# Designing a nanobody against a Microvirga VbhA domain protein

The target is an antitoxin VbhA domain-containing protein from Microvirga, possibly a single domain of it.

Target sequence: MTYSRDTTAISEITGQAVNTWSEEWQHECEARAVLKMSKEERDRFFNGKKDADGKTIDRGVISIRGLKSAEQIRTTVERMQVARG

Starting nanobody (VHH), numbered sequentially along the chain: QVQLVETGGGLVQPGGSLRLSCTASGFTDDDYDENWVRQAPGKGLEWLSGIFHHGSLRYYADSVKGRFTISRDNAKNTLYLQMNSLQPDDTAVYFCAKKVYYDDDDSEDDESFKYWGQGTQVTVSS

Backbone model:
Amino acid sequence: MTYSRDTTAISEITGQAVNTWSEEWQHECEARAVLKMSKEERDRFFNGKKDADGKTIDRGVISIRGLKSAEQIRTTVERMQVARG
Amino acid sequence: QVQLVETGGGLVQPGGSLRLSCTASGFTDDDYDENWVRQAPGKGLEWLSGIFHHGSLRYYADSVKGRFTISRDNAKNTLYLQMNSLQPDDTAVYFCAKKVYYDDDDSEDDESFKYWGQGTQVTVSS
């Protein structure tokens, strides 16, 4: 079984090469997944979901990772949208 | 000592299914992102799916959405990836990875994921 940790890809956001094993690349991949979500899915991703009794069904990214991390994701998604035109 | 071990790889025909397992040991029960990624021959690492905090939120790359399902057995401390409708383009080494949140600003590592398995080979070929 063969793999390599020195592989690169071109960032859709910056147009420059990024190591595909880097945190930057993983954040870009996450942003790409968020962009493909419907409005309802994206809201659930960030804010979670509660049932009719107010009990938490899903914890969202804000609850799990914190607001700072959630804003970083939002910024990356916005940058990707701008880069796509 | 923290360890992740992937199993379940192998040779399968196009249209077939496989289930990968990732067994973790040495971890405390913290808030981790658990993920599956893969690297096809000569290609860069592709992120496939993530699962938060004991299975409360799951998400997928568009390339596998609808075909792959991430899940977790908390009693066995095992992460799964169910792969259906496999095609030759799914041939790769598959890794499980855990991402740690750095509240203490202790993220000096040069990788996005803190812990990795050794990988398991999946080959889709007639």
């Amino acid at each position: 079984m063969t793999y390599s940790r020195d592989t690169t890809a071109i960032s859709e956001i910056t147009g420059q090469a990024v190591n595909t094993w880097s945190e930057e690349w993983q954040h870009e991949c996450e942003a790409r997944a968020v962009l493909k979500m419907s409005k309802e899915e994206r809201d659930r991703f960030f804010n979670g979901k509660k049932d009719a009794d107010g009990k938490t069904i899903d914890r969202g990214v804000i609850s799990i990772r914190g607001l700072k991390s959630a804003e970083q994701i939002r910024t990356t998604v916005e940058r990707m949208q701008v880069a796509r035109g | 000592q923290v360890q992740l071990v992937e199993t379940g790889g192998g040779l399968v025909q196009p249209g077939g299914s496989l289930r990968l397992s990732c067994t973790a040991s040495g971890f405390t029960d913290d808030d981790y992102d658990e993920n599956w990624v893969r690297q096809a021959p000569g290609k860069g690492l592709e992120w496939l799916s993530g699962i938060f905090h004991h299975g409360s939120l799951r998400y997928y790359a568009d390339s596998v959405k609808g075909r792959f399902t991430i899940s977790r057995d908390n009693a066995k401390n095992t992460l799964y990836l169910q792969m259906n409708s496999l095609q030759p383009d799914d041939t790769a080494v598959y890794f499980c990875a855990k991402k740690v949140y750095y509240d203490d600003d202790d993220s000096e590592d040069d990788e996005s994921f803190k812990y990795w398995g050794q990988g398991t080979q999946v080959t889709v070929s007639s």

All structures and outcomes here are computational predictions, untested by experiment.

## 1. Mutant F52R + E111D + S112N

Problem: The binder's F52, in CDR2, rests against target V61, I64 and R65. In CDR3, E111 grazes target E23 and S112 packs against it. What does F52R + E111D + S112N do?

Solution: Predicted binding is reduced, so the starting design remains the incumbent. R52 touches target F45 and I64 but sits near the positive R65. D111 lies near the negative target E23, and N112 has no lasting contact. Charge repulsion at either site may be responsible.

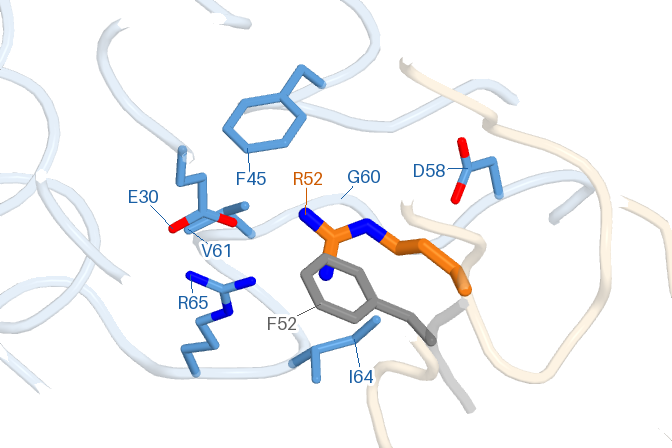
F52R near target F45, I64 and R65, with the old side chain gray, the new one orange and target residues blue. Here and below, any dashes link polar atoms that lie close in one sampled model; the text follows the consensus of the predictions, so the two can differ.

## 2. Mutant D33S + Y59R + S112G

Problem: D33 in CDR1 forms a salt bridge with target R65. Y59 in CDR2 hydrogen-bonds to target E30 and R65 and leans on F45, while binder S112 touches target E23. How does D33S + Y59R + S112G fare?

Solution: It is a far poorer predicted binder. No reliable bound arrangement emerges, so new contacts cannot be read. Removing an acid and adding a base near target R65 plausibly spoils the charge match.

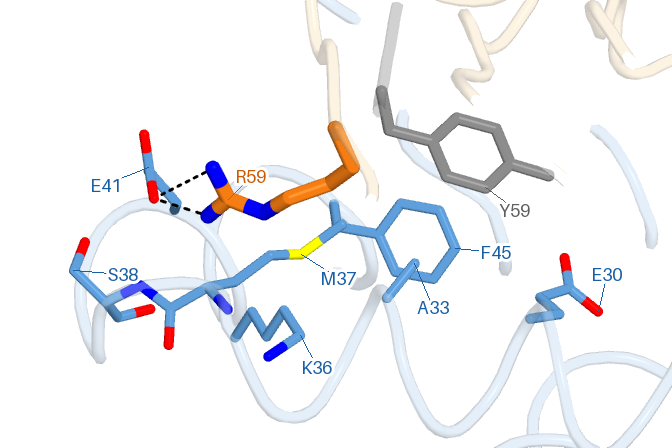
Y59R with target E30, A33, M37 and F45.

## 3. Mutant D33F + F52Y + L57D

Problem: Binder D33 pairs with target R65, F52 covers target V61, I64 and R65, and L57 in CDR2 meets target F45. What follows from D33F + F52Y + L57D?

Solution: Predicted binding is reduced. F33 finds no stable partner, although Y52 still touches target I64 and R65. D57 leaves target F45 and bonds to the G60 backbone, close to the acidic D58. The lost salt bridge and this repulsion are likely costs, as is the loss of binder Y59's hydrogen bonds.

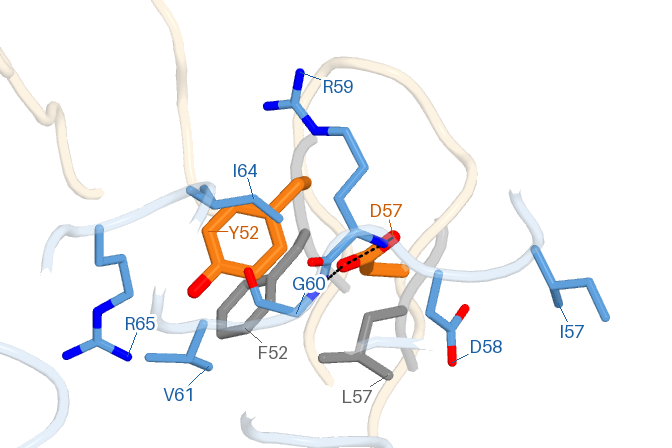
L57D and F52Y with target D58, G60, I64 and R65.

## 4. Mutant F52R + S56N

Problem: In CDR2, F52 lies on target V61, I64 and R65, while S56 only brushes target D58, R59 and I64. What happens with F52R + S56N?

Solution: The mutant is a poorer predicted binder. R52 hydrogen-bonds to the target F45 backbone, and N56 to target R44 and I57. However, R52 again approaches target R65, which loses its bond to binder Y59. The new hydrogen bonds apparently cannot offset a poorly placed arginine.

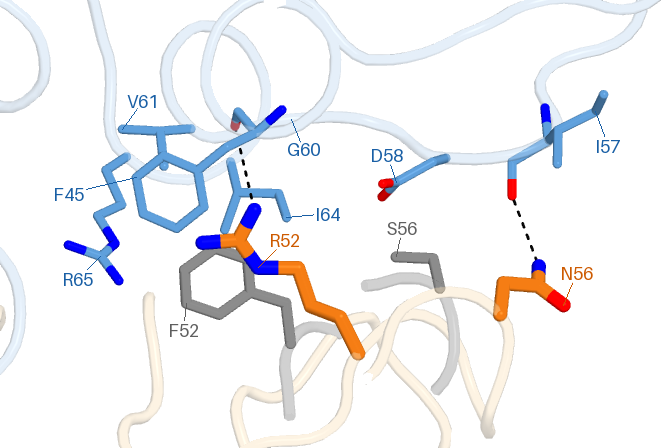
F52R and S56N with target F45, I57, I64 and R65.

## 5. Mutant F52Y + L57F

Problem: Binder F52 contacts target V61, I64 and R65, and L57 contacts target F45. What is the effect of F52Y + L57F?

Solution: Predicted binding is improved, and this mutant becomes the incumbent. Y52 hydrogen-bonds to target E30 and R65 while packing against F45 and V61. F57 spreads across target M37, E41, R44 and F45. Elsewhere, D31 gains a salt bridge to target R59, and S56 bonds to target I57 and D58. The added hydroxyl and broader nonpolar surface may both help, but their effects are not separated.

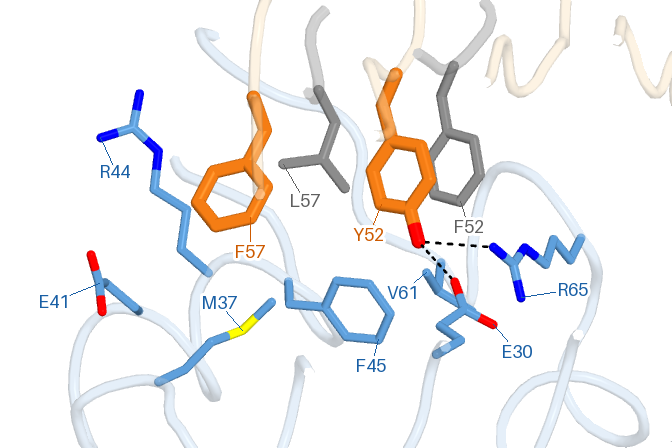
F52Y and L57F with target E30, M37, F45 and R65.

## 6. Mutant Y32D + F57Y

Problem: Y32 in CDR1 skims target I64, and F57 occupies the target patch of M37, E41, R44 and F45. How does Y32D + F57Y compare?

Solution: This is a poorer predicted binder, and its pose shifts. D32 makes no consistent contact. Y57 keeps target M37 and F45 and bonds to the E41 backbone, but binder Y59 comes away from target A33 and M37. The hydroxyl may disturb local packing, though Y32D could also contribute.

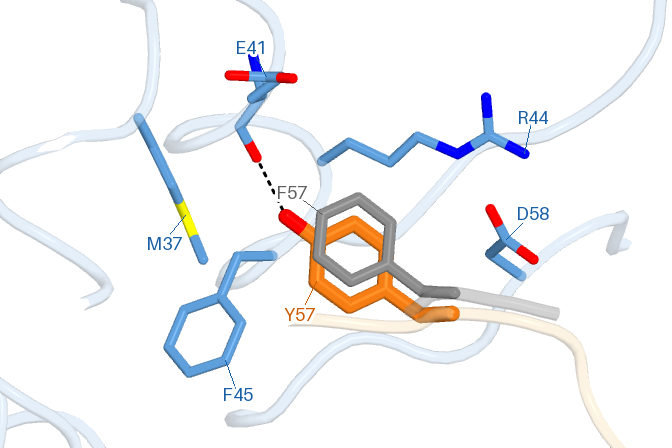
F57Y with target M37, E41, R44 and F45.

## 7. Mutant D31W + S56K + Y59V

Problem: D31 in CDR1 pairs with target R59, S56 bonds to target I57 and D58, and Y59 bonds to target E30 while touching A33 and M37. What does D31W + S56K + Y59V bring?

Solution: Predicted binding is greatly reduced. W31 lies against target R59 and I64, K56 keeps the bond to the target I57 backbone, and V59 retains target A33 and M37. Much packing survives, so the lost polar links to target R59, D58 and E30 are the likelier cause.

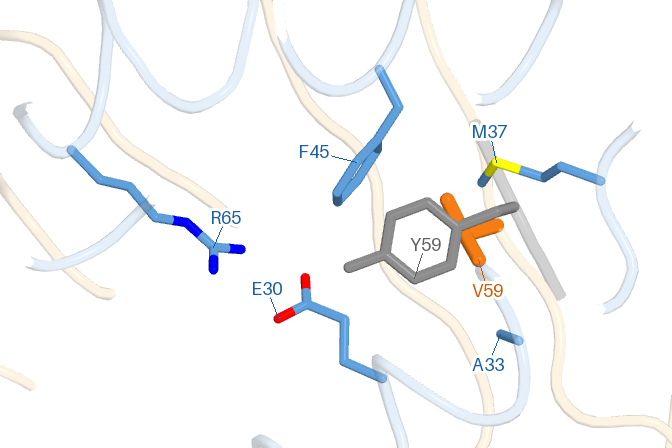
Y59V with target E30, A33 and M37.

## 8. Mutant H53A + K114T

Problem: H53 in CDR2 leans on target R59 and I64, and K114 in CDR3 hydrogen-bonds to target Q26. What comes of H53A + K114T?

Solution: The result is a better predicted binder and the new incumbent. A53 hardly reaches target I64, and T114 has no regular partner. Meanwhile Y52 gains packing with target I64 but loses its bond to R65, and the binder S56 backbone bonds to target D58. A smaller residue may let CDR2 settle differently, though the contacts give no clear explanation.

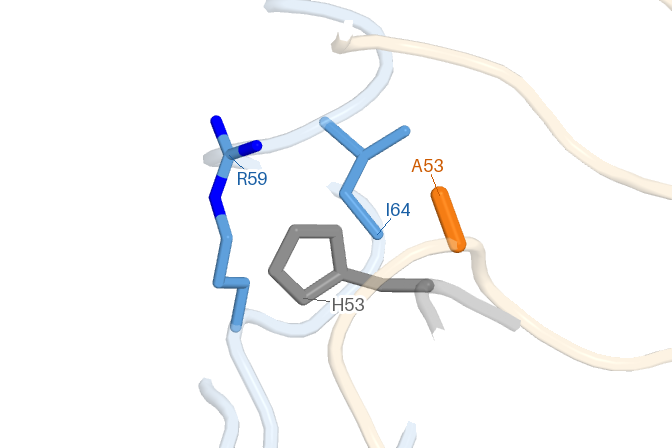
H53A with target R59 and I64.

## 9. Mutant F57A + S107Y

Problem: Binder F57 now covers target M37, R44 and F45, and its backbone bonds to target D58. S107 in CDR3 has no settled contact. How does F57A + S107Y turn out?

Solution: Predicted binding is sharply reduced. A57 merely grazes target D58, and Y107 stays unengaged. Alanine is probably too small to cover the nonpolar surface around target F45.

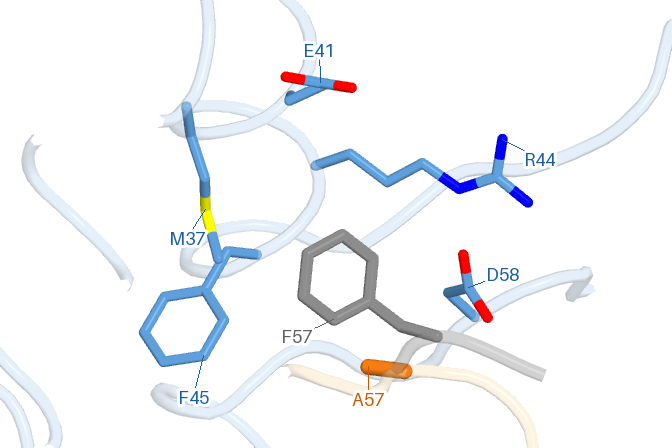
F57A with target M37, R44, F45 and D58.

## 10. Mutant D33G + F57Y

Problem: Binder D33 holds its salt bridge to target R65, and F57 sits on target M37, R44 and F45. What results from D33G + F57Y?

Solution: It is a much poorer predicted binder. G33 loses the bridge, Y57 touches target M37, E41 and F45, and Y52 slips off target V61 and I64. With position 57 still packed, the missing acid is a likely cost, although tyrosine may add to it.

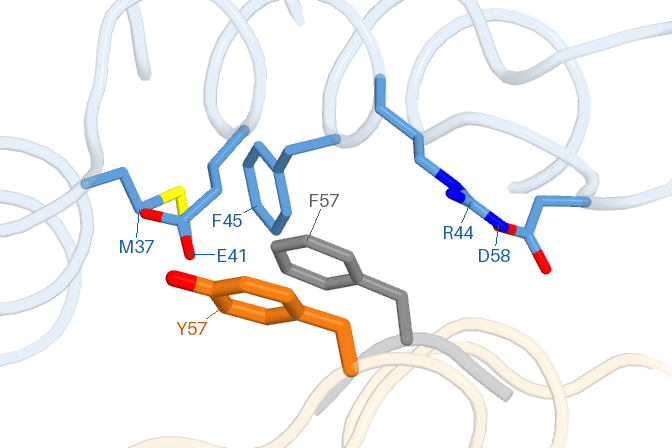
F57Y with target M37, E41 and F45.

## 11. Mutant F57L + Y101R

Problem: Binder F57 lies over target M37, R44 and F45. Y101 in CDR3 packs against target I64 and R65 and hydrogen-bonds to the latter. Where does F57L + Y101R lead?

Solution: Predicted binding is reduced. L57 touches target R44, F45 and D58 but misses M37. R101 bonds to the target S63 backbone and stays against R65, giving up I64. Thinner nonpolar packing may explain the decline, with neither replacement isolated.

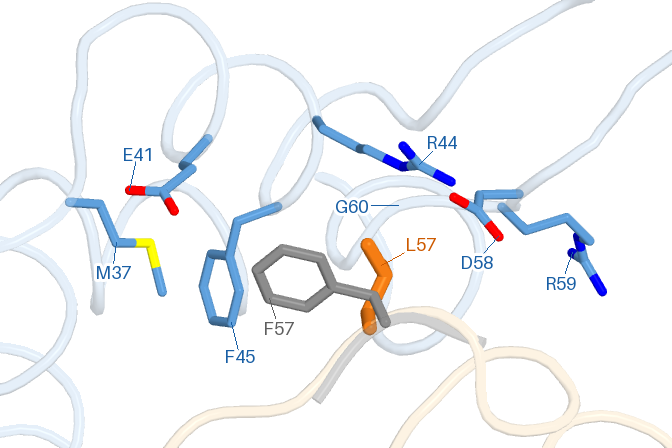
F57L with target M37, R44, F45 and D58.

## 12. Mutant D31R + F57H + S107R

Problem: Binder D31 pairs with target R59 and touches I64, F57 covers target M37, R44 and F45, and S107 is unengaged. What does D31R + F57H + S107R do?

Solution: A poorer predicted binder results. R31 trades the salt bridge for bonds to the target I64 and R65 backbone. H57 bonds to target D58 but leaves M37 and F45, and R107 finds no partner. The new hydrogen bonds seem a poor exchange for the charge pair and hydrophobic cover.

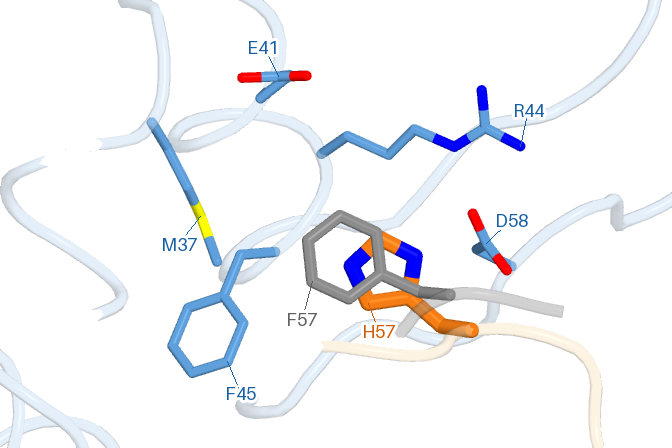
F57H with target M37, R44, F45 and D58.

## 13. Mutant H54Q + G55S + F57L

Problem: In CDR2, H54 brushes target I57, G55 brushes target I57 and D58, and F57 rests on target M37, R44 and F45. How does H54Q + G55S + F57L fare?

Solution: Predicted binding is improved, making this the incumbent. Q54 forms a backbone-to-backbone hydrogen bond with target R59 and packs against R59 and I64. S55 bonds to target D58, and L57 covers target E41, R44 and F45. Since F57L also appears in mutant 11, the closer hold on the target loop is the likelier source of the gain, though this is not tested alone.

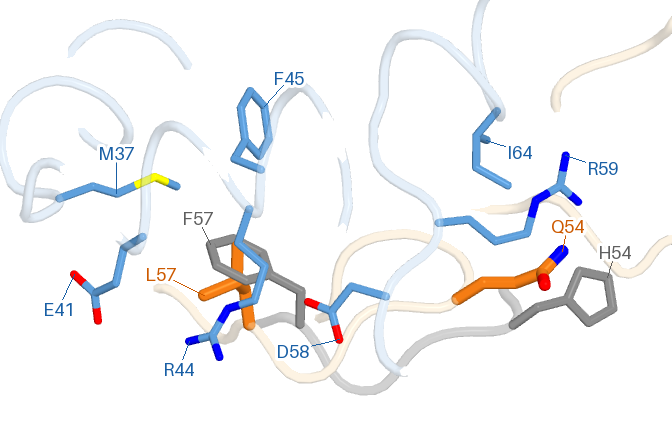
F57L and H54Q with target R44, F45, R59 and I64.

## 14. Mutant Y52R + Y101R

Problem: Binder Y52 now sits on target M37 and F45, while Y101 touches target I64 and bonds to R65. What happens with Y52R + Y101R?

Solution: The mutant is a poorer predicted binder. R52 moves to target V61 and I64. R101 bonds to the target S63 backbone and touches R65 and G66. As in earlier mutants with R52, a flexible, charged side chain seems a weak substitute for the ring.

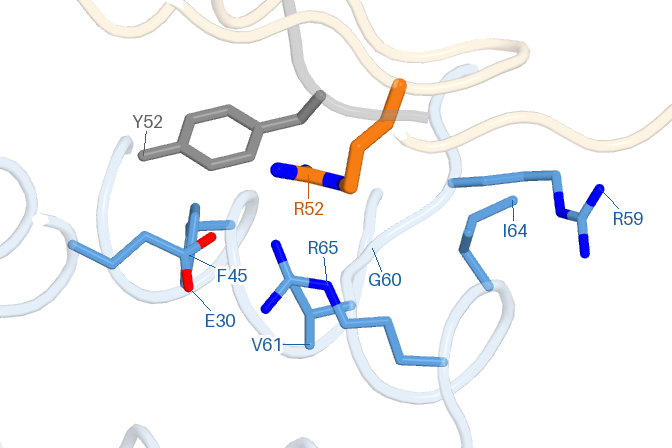
Y52R with target F45, V61, I64 and R65.

## 15. Mutant Y52R + Q54Y

Problem: Binder Y52 contacts target M37 and F45, and Q54 holds the target R59 backbone while touching I64. What follows from Y52R + Q54Y?

Solution: Predicted binding is reduced. Y54 preserves the glutamine's contacts, which points toward position 52. There, arginine gains a salt bridge to target E30 but loses M37 and lies near R65. Even a favorable charge pair apparently fails to compensate.

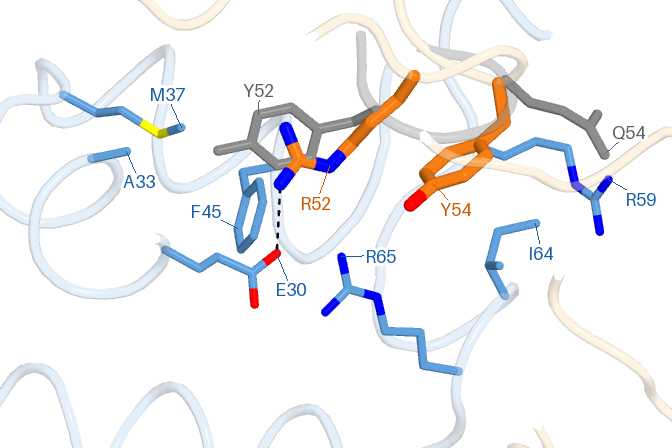
Y52R and Q54Y with target E30, F45, R59 and R65.

## 16. Mutant Y52R + K99F

Problem: Binder Y52 meets target M37 and F45, and K99 in CDR3 forms a salt bridge with target E23. How does Y52R + K99F compare?

Solution: It is a poorer predicted binder than the incumbent. R52 touches target F45 and V61, close to the positive R65, and F99 exchanges the bridge for packing against target Q26. Either change could be costly.

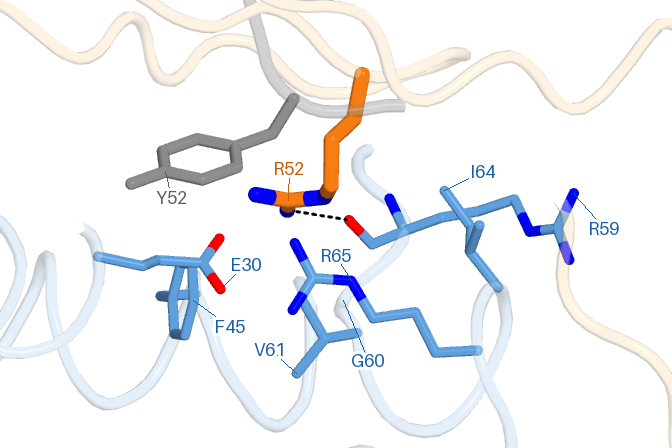
Y52R with target F45, V61 and R65.

## 17. Mutant Y101R + F113K

Problem: In CDR3, Y101 packs against target I64 and R65 and bonds to R65, while F113 now has no persistent contact. What is the effect of Y101R + F113K?

Solution: Predicted binding is essentially unchanged, and the incumbent stays. R101 bonds to the target S63 backbone and still lies against R65, while K113 remains unengaged. Arginine seems tolerable at 101, suggesting that the accompanying replacements matter more in mutants 11 and 14.

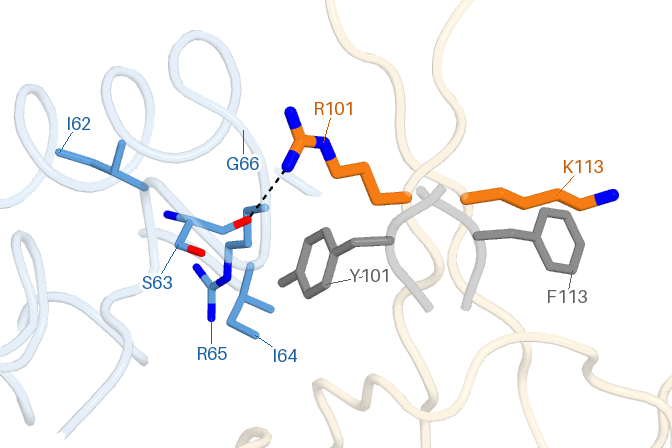
Y101R and F113K with target S63, I64 and R65.

## 18. Mutant D33S + L57F + Y101L

Problem: Binder D33 bridges to target R65 near E30, L57 covers target E41, R44 and F45, and Y101 engages target I64 and R65. What comes of D33S + L57F + Y101L?

Solution: Predicted binding is greatly reduced. F57 keeps the leucine's partners, but S33 loses contact and L101 scarcely reaches target I64 and R65. Binder D31 also loses its bridge to target R59. Loosening the hold on both target arginines probably explains the drop.

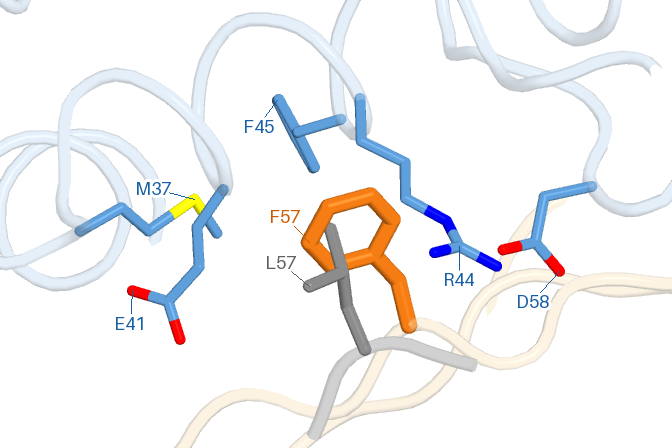
L57F with target E41, R44 and F45.

## The resulting design

The best design is mutant 13, a far better predicted binder than the start, with a confidently modelled interface. It carries F52Y + H53A + H54Q + G55S + K114T, and position 57 is back to leucine.

Final sequence: QVQLVETGGGLVQPGGSLRLSCTASGFTDDDYDENWVRQAPGKGLEWLSGIYAQSSLRYYADSVKGRFTISRDNAKNTLYLQMNSLQPDDTAVYFCAKKVYYDDDDSEDDESFTYWGQGTQVTVSS

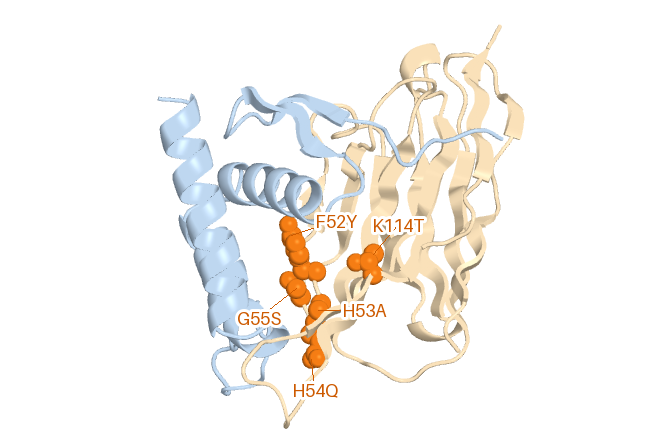
The whole final complex, with the target pale blue, the binder pale orange and side chains that differ from the start as orange spheres.

## What this target wants

The predictions favor acids at binder positions 31 and 33, paired with target R59 and R65. In CDR2 they favor an aromatic ring at 52 and leucine or phenylalanine at 57, around target F45. A small residue at 53, followed by Q54, S55 and S56, suits the target's D58–R59 loop, though the gains come from combined replacements. Tyrosine stays at 59 and 101, with arginine apparently tolerated at 101.

The unaltered binder framework carries another part of the modelled interface. Q39 hydrogen-bonds to target S4 and T7, while the hydrophobic L45, F95 and W116 gather around target W21.

The predictions disfavor mutants with arginine at 52, a small or more polar residue at 57, or any tested replacement of D31, D33 or Y59. Bulk at 107 finds nothing to touch, and new hydrogen bonds look most useful when the salt bridges and hydrophobic packing survive alongside them.